Substitutions in a minibinder against an anti-anti-sigma regulatory factor

The target is an anti-anti-sigma regulatory factor, or possibly one domain of it: MIVHHDSDNDCLTLQLGERFDFSIHREFHDACLRDGVARSYVIDFSEVNSMDSSALGMLLLLREHAGADKADIRIVNAGAELRGTLRVAGFDKLFVLH

The starting design is a 75-residue minibinder: MKDDDKFDEKHIFKKMMKAFIKLIKKVAENGNKKAAKKLFQEAIQFAKEFGDEFGWEDIDDDLLEEFEKFFKAFD

This is the structural model for those sequences.
Amino acid sequence: MIVHHDSDNDCLTLQLGERFDFSIHREFHDACLRDGVARSYVIDFSEVNSMDSSALGMLLLLREHAGADKADIRIVNAGAELRGTLRVAGFDKLFVLH
Amino acid sequence: MKDDDKFDEKHIFKKMMKAFIKLIKKVAENGNKKAAKKLFQEAIQFAKEFGDEFGWEDIDDDLLEEFEKFFKAFD
């Protein structure tokens, strides 16, 4: 997982690897849950081949950390199947799906 | 080394499960039963994966009770 912080806009970009699953939970926590809150987040799914139930949980934790209803979190580059999974789970109402 | 004051997989698991339960309640209250059922299935799958990796004996009885209460809401 690659993390970029745009200090000018206070935007934290997480470029996920091929697997978005519980094996990366420490990396994810350390990158975006441990410390302060960014103004906005971009979660880049371009390399993601597989996602499990813990990935959904990690995204929910990020949203709560970022201020819940005030959170500005964008999910970008997700393939059609992953977008479908997110939409069935109701995440299109919690996150901006691009 | 002691890391219980900064990071703990049990703590993260509990937070993730509570976040699932909060979302499932909200989605169910909005009348979207299909999404609520899907989210409940995902939460159960996560609990199984966590138990397989970290042992079920580490699962809090209070959390299991929350699951059972919520599961009955979908019968």

All structures and binding outcomes described here are computed predictions, not measurements.

The first mutant changes binder Lys22 to Arg and Glu42 to Gln. Lys22, on helix 1, forms a salt bridge with target Glu64, while Glu42, on helix 2, lies against target Ser53 and Leu56, with a backbone hydrogen bond to the serine. The pair is expected to help and is carried forward. Arg22 keeps the bridge, and Gln42 gives up the hydrogen bond and sits against target Leu56 and Ala89. A neutral amide may suit that nonpolar patch better than a charge, though neither substitution is tested alone.

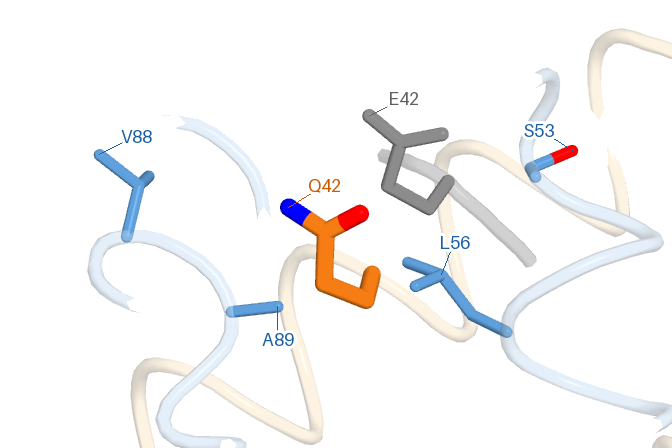
Binder Glu42 to Gln, with the old side chain in gray, the new one in orange, and target Ser53, Leu56, Val88 and Ala89 in blue. Each close-up shows one of several predicted models, with close polar atoms joined by dashes; some don't hold up in repeat predictions, and the text doesn't count them.

Next, Arg22 to Met, Leu23 to Glu and Glu49 to Arg are combined. Arg22 pairs with target Glu64, Leu23 touches target Leu60 and Leu94, and Glu49 hydrogen-bonds to target Ser53 near target Asp52. Predicted binding is about level with the best design so far, which stays. Glu23 holds both leucine contacts, but the salt bridge disappears and Arg49 finds no lasting partner. Relief of repulsion from target Asp52 may offset the losses.

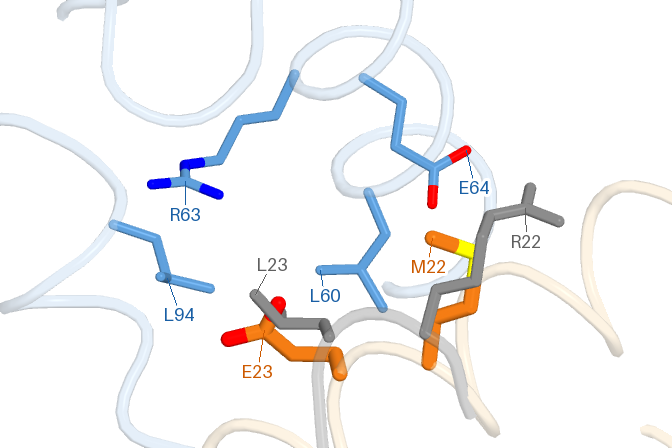
Binder Leu23 to Glu and Arg22 to Met, with target Leu60, Arg63, Glu64 and Leu94.

Met16 to Leu alters a helix 1 residue resting on target Gly57, Met58 and Leu61. This is expected to hurt greatly and is dropped. The mutant cannot be placed reliably on the target, so its contacts are unknown. Branched leucine may fit this surface less easily than flexible methionine.

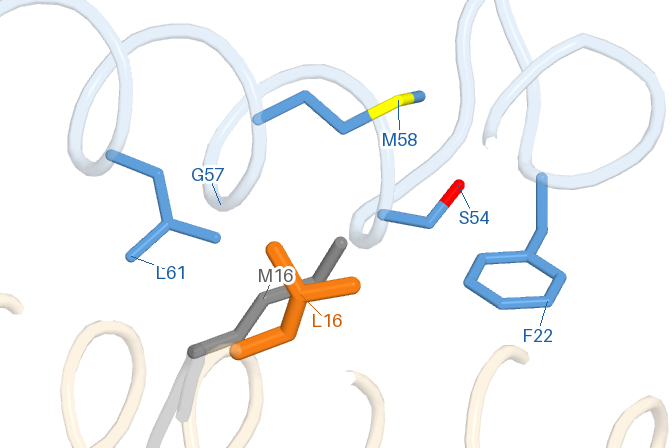
Binder Met16 to Leu, with target Phe22, Ser54, Gly57, Met58 and Leu61.

Glu9 to Ile comes with Phe50 to Met. Glu9 touches target Phe22 and His25, and Phe50 touches target Phe22 and Ser54. Together they are expected to hurt, and neither is kept. Ile9 has the same partners as before, while Met50 loses target Ser54. The cause could be the missing ring at position 50 or the loss of polarity at position 9.

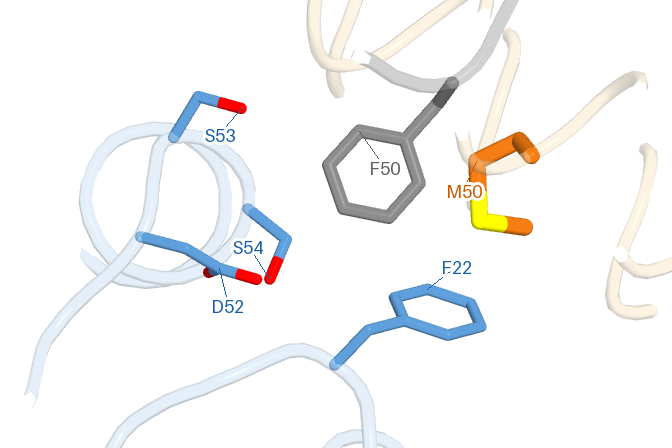
Binder Phe50 to Met, with target Phe22, Asp52, Ser53 and Ser54.

Another mutant carries Leu23 to Gln, Lys26 to Arg and Lys38 to Arg. Leu23 meets target Leu60 and Leu94, Lys26 forms a salt bridge with target Asp69, and Lys38 leans on target Val88. Little change is expected, and the set is not adopted. Gln23 retains both leucine contacts and Arg38 adds target Ala89, but Arg26 loses the bridge and approaches the positive target Arg63. Gains and losses may cancel.

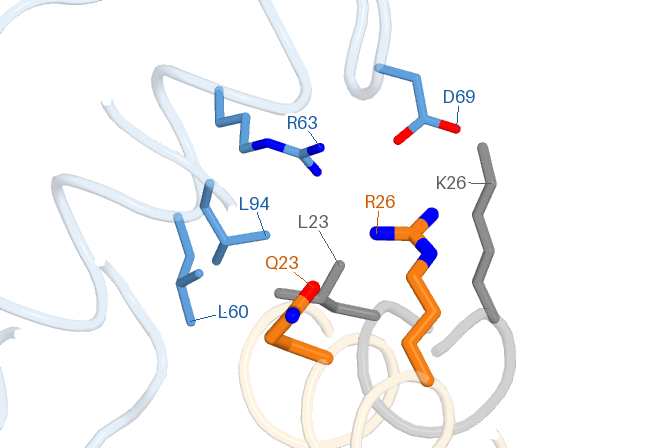
Binder Leu23 to Gln and Lys26 to Arg, with target Leu60, Arg63, Asp69 and Leu94.

Leu23 to Phe, Lys38 to Gln and Phe50 to Leu alter the residues facing, respectively, target Leu60 and Leu94, target Val88, and target Phe22 and Ser54. The combination is expected to hurt badly and is discarded. No dependable arrangement of the complex emerges. Crowding at position 23 and loss of the ring at position 50 are possible reasons, but there are no contacts to confirm either.

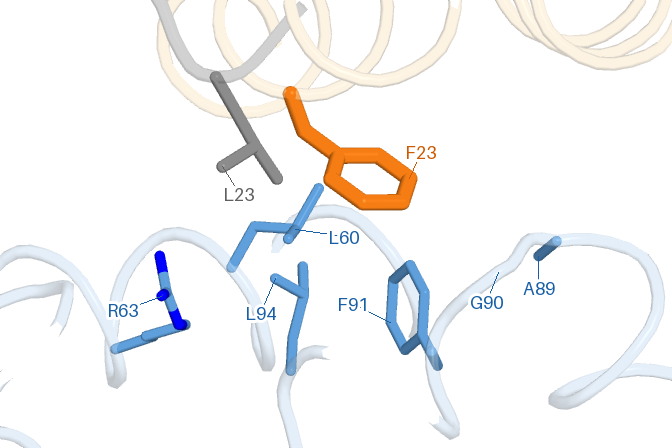
Binder Leu23 to Phe, with target Leu60, Arg63, Phe91 and Leu94 among its neighbors.

Gln42 to His replaces the binder side chain lying against target Leu56 and Ala89. On its own it is expected to hurt severely, so glutamine stays. The binder's position becomes uncertain. A rigid ring may be hard to accommodate in this particular design, although the structure offers no firm explanation.

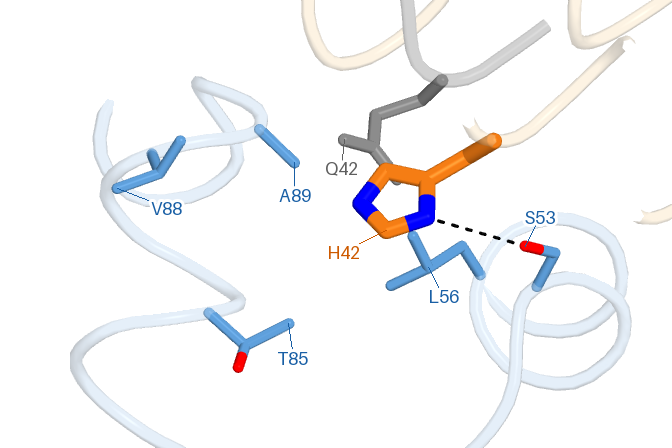
Binder Gln42 to His, with target Ser53, Leu56, Thr85, Val88 and Ala89.

On helix 2, Gln45 to Tyr is paired with Glu49 to Thr. Gln45 only grazes target Ser53, while Glu49 hydrogen-bonds to it and lies near target Asp52. The pair is expected to hurt a great deal and is set aside. The modelled complex is too uncertain to show whether the added bulk or a lost hydrogen bond is responsible.

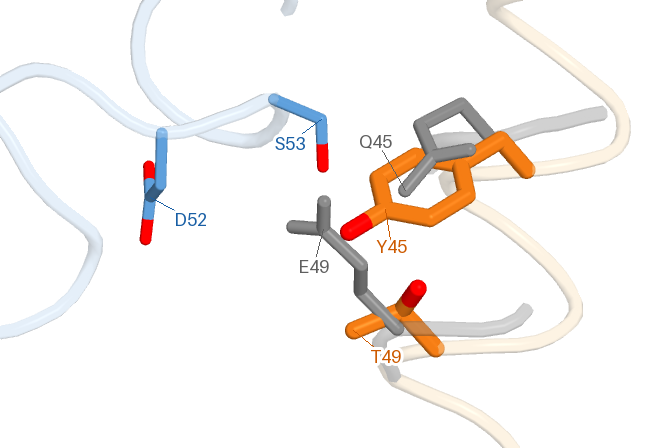
Binder Glu49 to Thr and Gln45 to Tyr, with the mutant overlaid on the earlier design's pose beside target Asp52 and Ser53.

On helix 1, Glu9 to Leu is paired with Ala19 to Ser. Glu9 contacts target Phe22 and His25, and Ala19 lightly brushes target Leu60, Leu61 and Glu64. These substitutions are expected to hurt and are not retained. No trustworthy contacts are available. A nonpolar residue at position 9 or a hydroxyl beside the target's leucines could each be unfavorable.

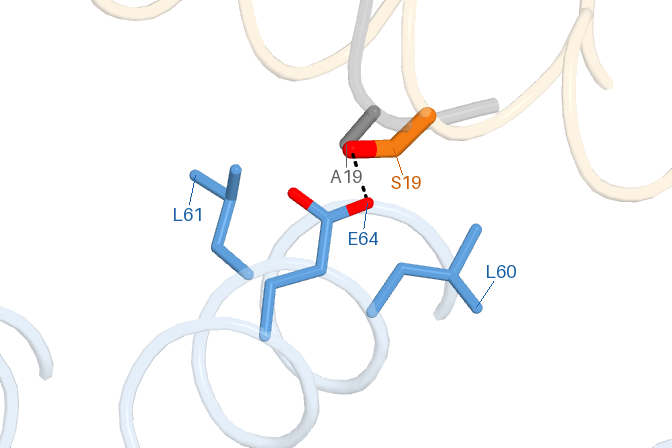
Binder Ala19 to Ser, with target Leu60, Leu61 and Glu64.

Val27 to Phe, Lys38 to Phe and Phe50 to Tyr are made together. Val27 has no consistent partner, Lys38 touches target Val88, and Phe50 touches target Phe22 and Ser54. The set is expected to help, and this mutant becomes the best design so far. Phe27 reaches target Gly90 and Leu94, Phe38 covers target Thr85, Val88 and Ala89, and Tyr50 stays on target Phe22 while hydrogen-bonding to target Asp52. Wider nonpolar burial and the new bond probably outweigh losses elsewhere, including the bond from binder Glu49 to target Ser53, but the credit cannot be divided.

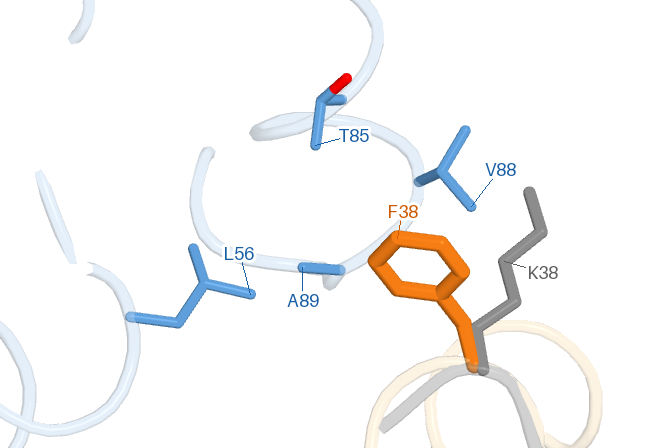
Binder Lys38 to Phe, with the old binder overlaid on the new pose beside target Leu56, Thr85, Val88 and Ala89.

The next mutant combines Asp8 to Glu, Glu9 to Ser and Ile44 to Leu. Of the old residues, only Glu9 engages the target steadily, through packing and a hydrogen bond with target His25. The substitutions are expected to help, and all are carried forward. Ser9 preserves those interactions, and Leu44 remains out of contact. Glu8 gains a salt bridge with target Arg26 and a hydrogen bond to target His29, so its longer reach is a plausible contributor, despite the nearby negative charge of target Asp30.

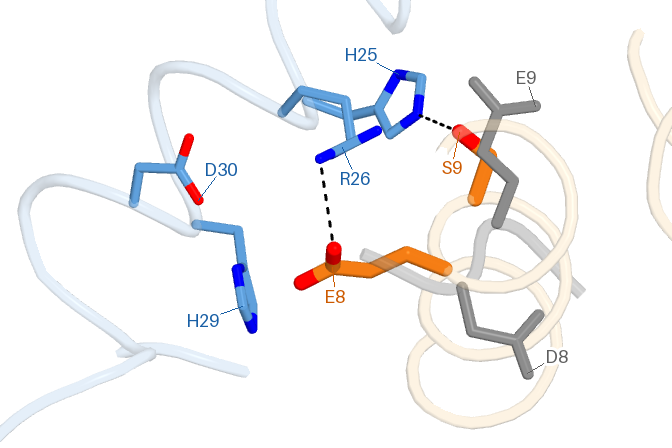
Binder Glu9 to Ser and Asp8 to Glu, with target His25, Arg26, His29 and Asp30.

Met16 to Leu is now made alone in this design, where the methionine touches target Phe22, Ser54, Gly57, Met58 and Leu61. It is expected to hurt, and methionine remains. Leu16 keeps most of these partners but misses target Ser54, and binder Phe20 loses target Leu60. The shorter, branched side chain seems to fill the site less well with these neighbors around it.

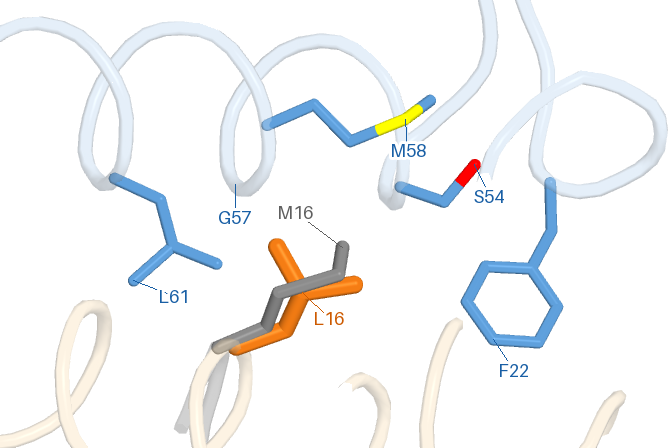
Binder Met16 to Leu, with target Phe22, Ser54, Gly57, Met58 and Leu61.

Met16 to Leu is then joined by Phe46 to Leu and Tyr50 to Glu. All three old residues touch target Phe22. Phe46 also meets target Ser54 and makes a backbone hydrogen bond with target Ser53, and Tyr50 bonds to target Asp52. No clear difference in binding is expected, and the best design so far stands. Leu16 again misses target Ser54, Leu46 touches only that serine, and Glu50 keeps only target Phe22. New hydrogen bonds between binder Gln42 and target Ser53 may compensate.

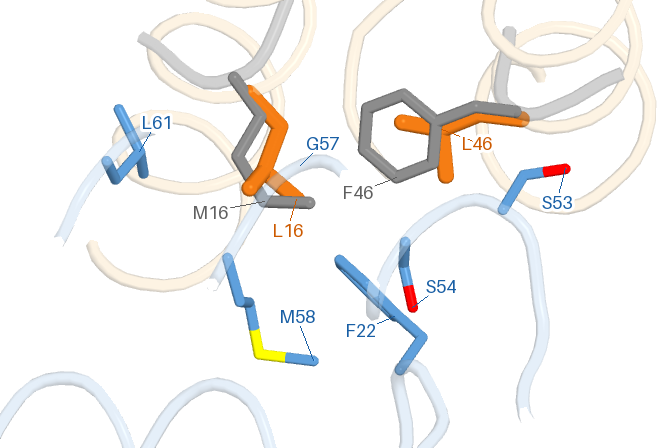
Binder Met16 to Leu and Phe46 to Leu, with target Phe22, Ser53, Ser54, Gly57, Met58 and Leu61.

Leu23 to Gln is tested by itself, at the position touching target Leu60 and Leu94. It is expected to help and is kept. Gln23 contacts the same leucines, binder Ala19 gains target Leu60, and binder Leu39 shifts from target Ala89 to target Phe91. Glutamine may pack through its methylene groups while leaving its amide in water, though these small shifts do not fully explain the gain.

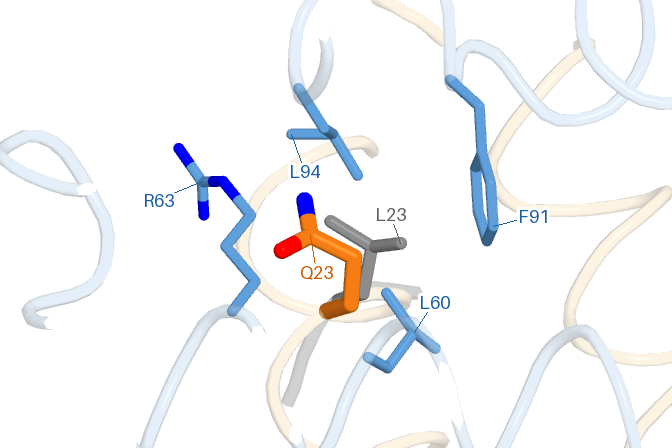
Binder Leu23 to Gln, with target Leu60, Arg63, Phe91 and Leu94.

Met16 to Leu and Phe46 to Leu return with Gln42 to His. Met16 and Phe46 share target Phe22 and Ser54, and Gln42 touches target Ser53 and Leu56. The expected effect is roughly neutral, and the mutant is not taken up. Leu16 loses target Ser54 and Leu46 loses target Phe22, while His42 adds hydrogen bonds to target Ser53. Leu16 and His42 were each unfavorable alone in earlier designs, so the smaller Leu46 may make room for them, although other positions have also changed.

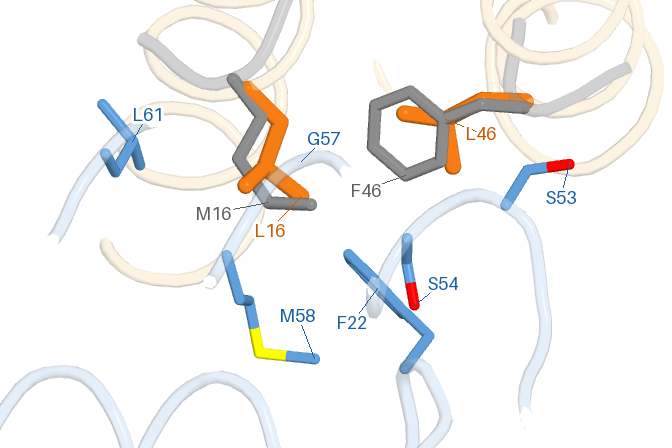
Binder Met16 to Leu and Phe46 to Leu, beside target Phe22, Ser53, Ser54, Gly57, Met58 and Leu61.

Lys15 to Phe, Phe27 to Leu and Gln45 to Trp replace residues touching, respectively, target Leu61, target Gly90 and Leu94, and target Ser53. They are expected neither to help nor to hurt appreciably and are left out. Phe15 stays on target Leu61, while Leu27 only skims target Ala89 and Trp45 hardly reaches target Ser53. Better burial at position 15 might balance the lost packing, but the contacts do not settle this.

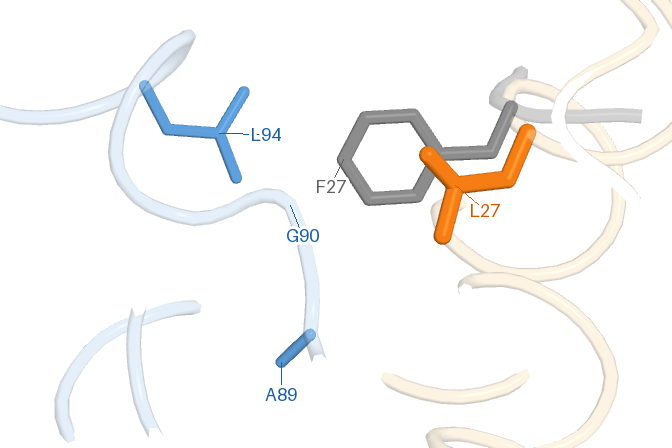
Binder Phe27 to Leu, with target Ala89, Gly90 and Leu94.

Ser9 to Trp is combined with Arg22 to Lys and Phe46 to Gln. Ser9 hydrogen-bonds to target His25, Arg22 pairs with target Glu64, and Phe46 contacts target Phe22, Ser53 and Ser54. This combination is expected to hurt and is dropped. Trp9 lies against target Phe22 and His25 without the hydrogen bond, and Lys22 keeps the bridge. Gln46 bonds to both serines, but it and binder Met16 lose target Phe22. The missing bond at position 9 and the disturbed packing may both contribute.

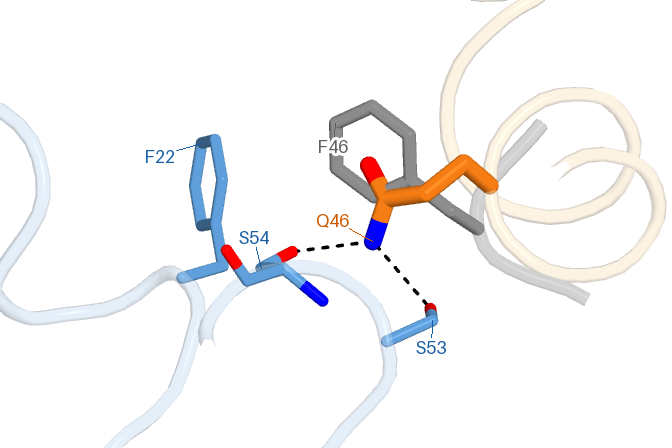
Binder Phe46 to Gln, with target Phe22, Ser53 and Ser54.

The best design overall, predicted to bind far better than the start and with a confidently modelled interface, carries Asp8 to Glu, Glu9 to Ser, Lys22 to Arg, Leu23 to Gln, Val27 to Phe, Lys38 to Phe, Glu42 to Gln, Ile44 to Leu and Phe50 to Tyr.

Its sequence is: MKDDDKFESKHIFKKMMKAFIRQIKKFAENGNKKAAKFLFQQALQFAKEYGDEFGWEDIDDDLLEEFEKFFKAFD

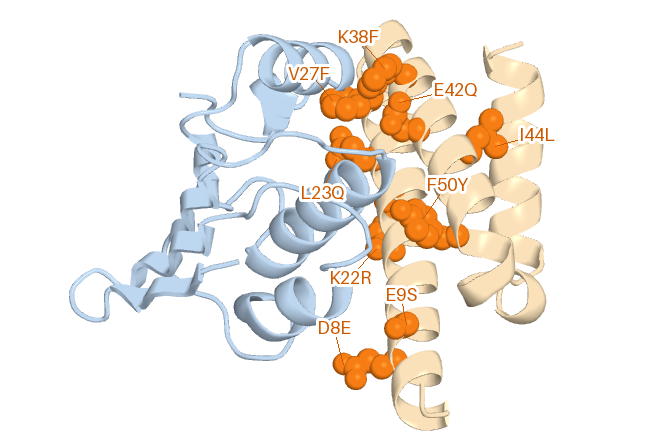
The whole final complex, with the target in pale blue, the binder in pale orange, and side chains that differ from the start as orange spheres.

The predictions favor a binder that covers the target's nonpolar surface with two helices. At the center, binder Met16, Ala19 and Phe20 lie over target Leu56, Gly57, Met58, Leu60 and Leu61, while binder Phe46, Tyr50 and Phe54 gather around target Phe22. Aromatic residues at binder positions 27 and 38, favored as a set with Tyr50, extend the cover toward target Thr85, Val88 and Leu94. Around this core, the favored binder residues are polar: glutamate at 8 for target Arg26, a small hydrogen-bonding residue at 9 for target His25, a positive charge at 22 for target Glu64, and glutamine at 23 and 42.

The predictions argue against leucine at binder position 16 or histidine at 42 as lone substitutions, although both are tolerated in combinations that include Leu46. Every mutant with a large nonpolar residue at position 9 is expected to bind less well, as are those with binder Ser19, Phe23, Gln46, Met50, Leu50, or Tyr45 with Thr49. These residues appear only alongside other substitutions, so the case for avoiding any one of them is tentative.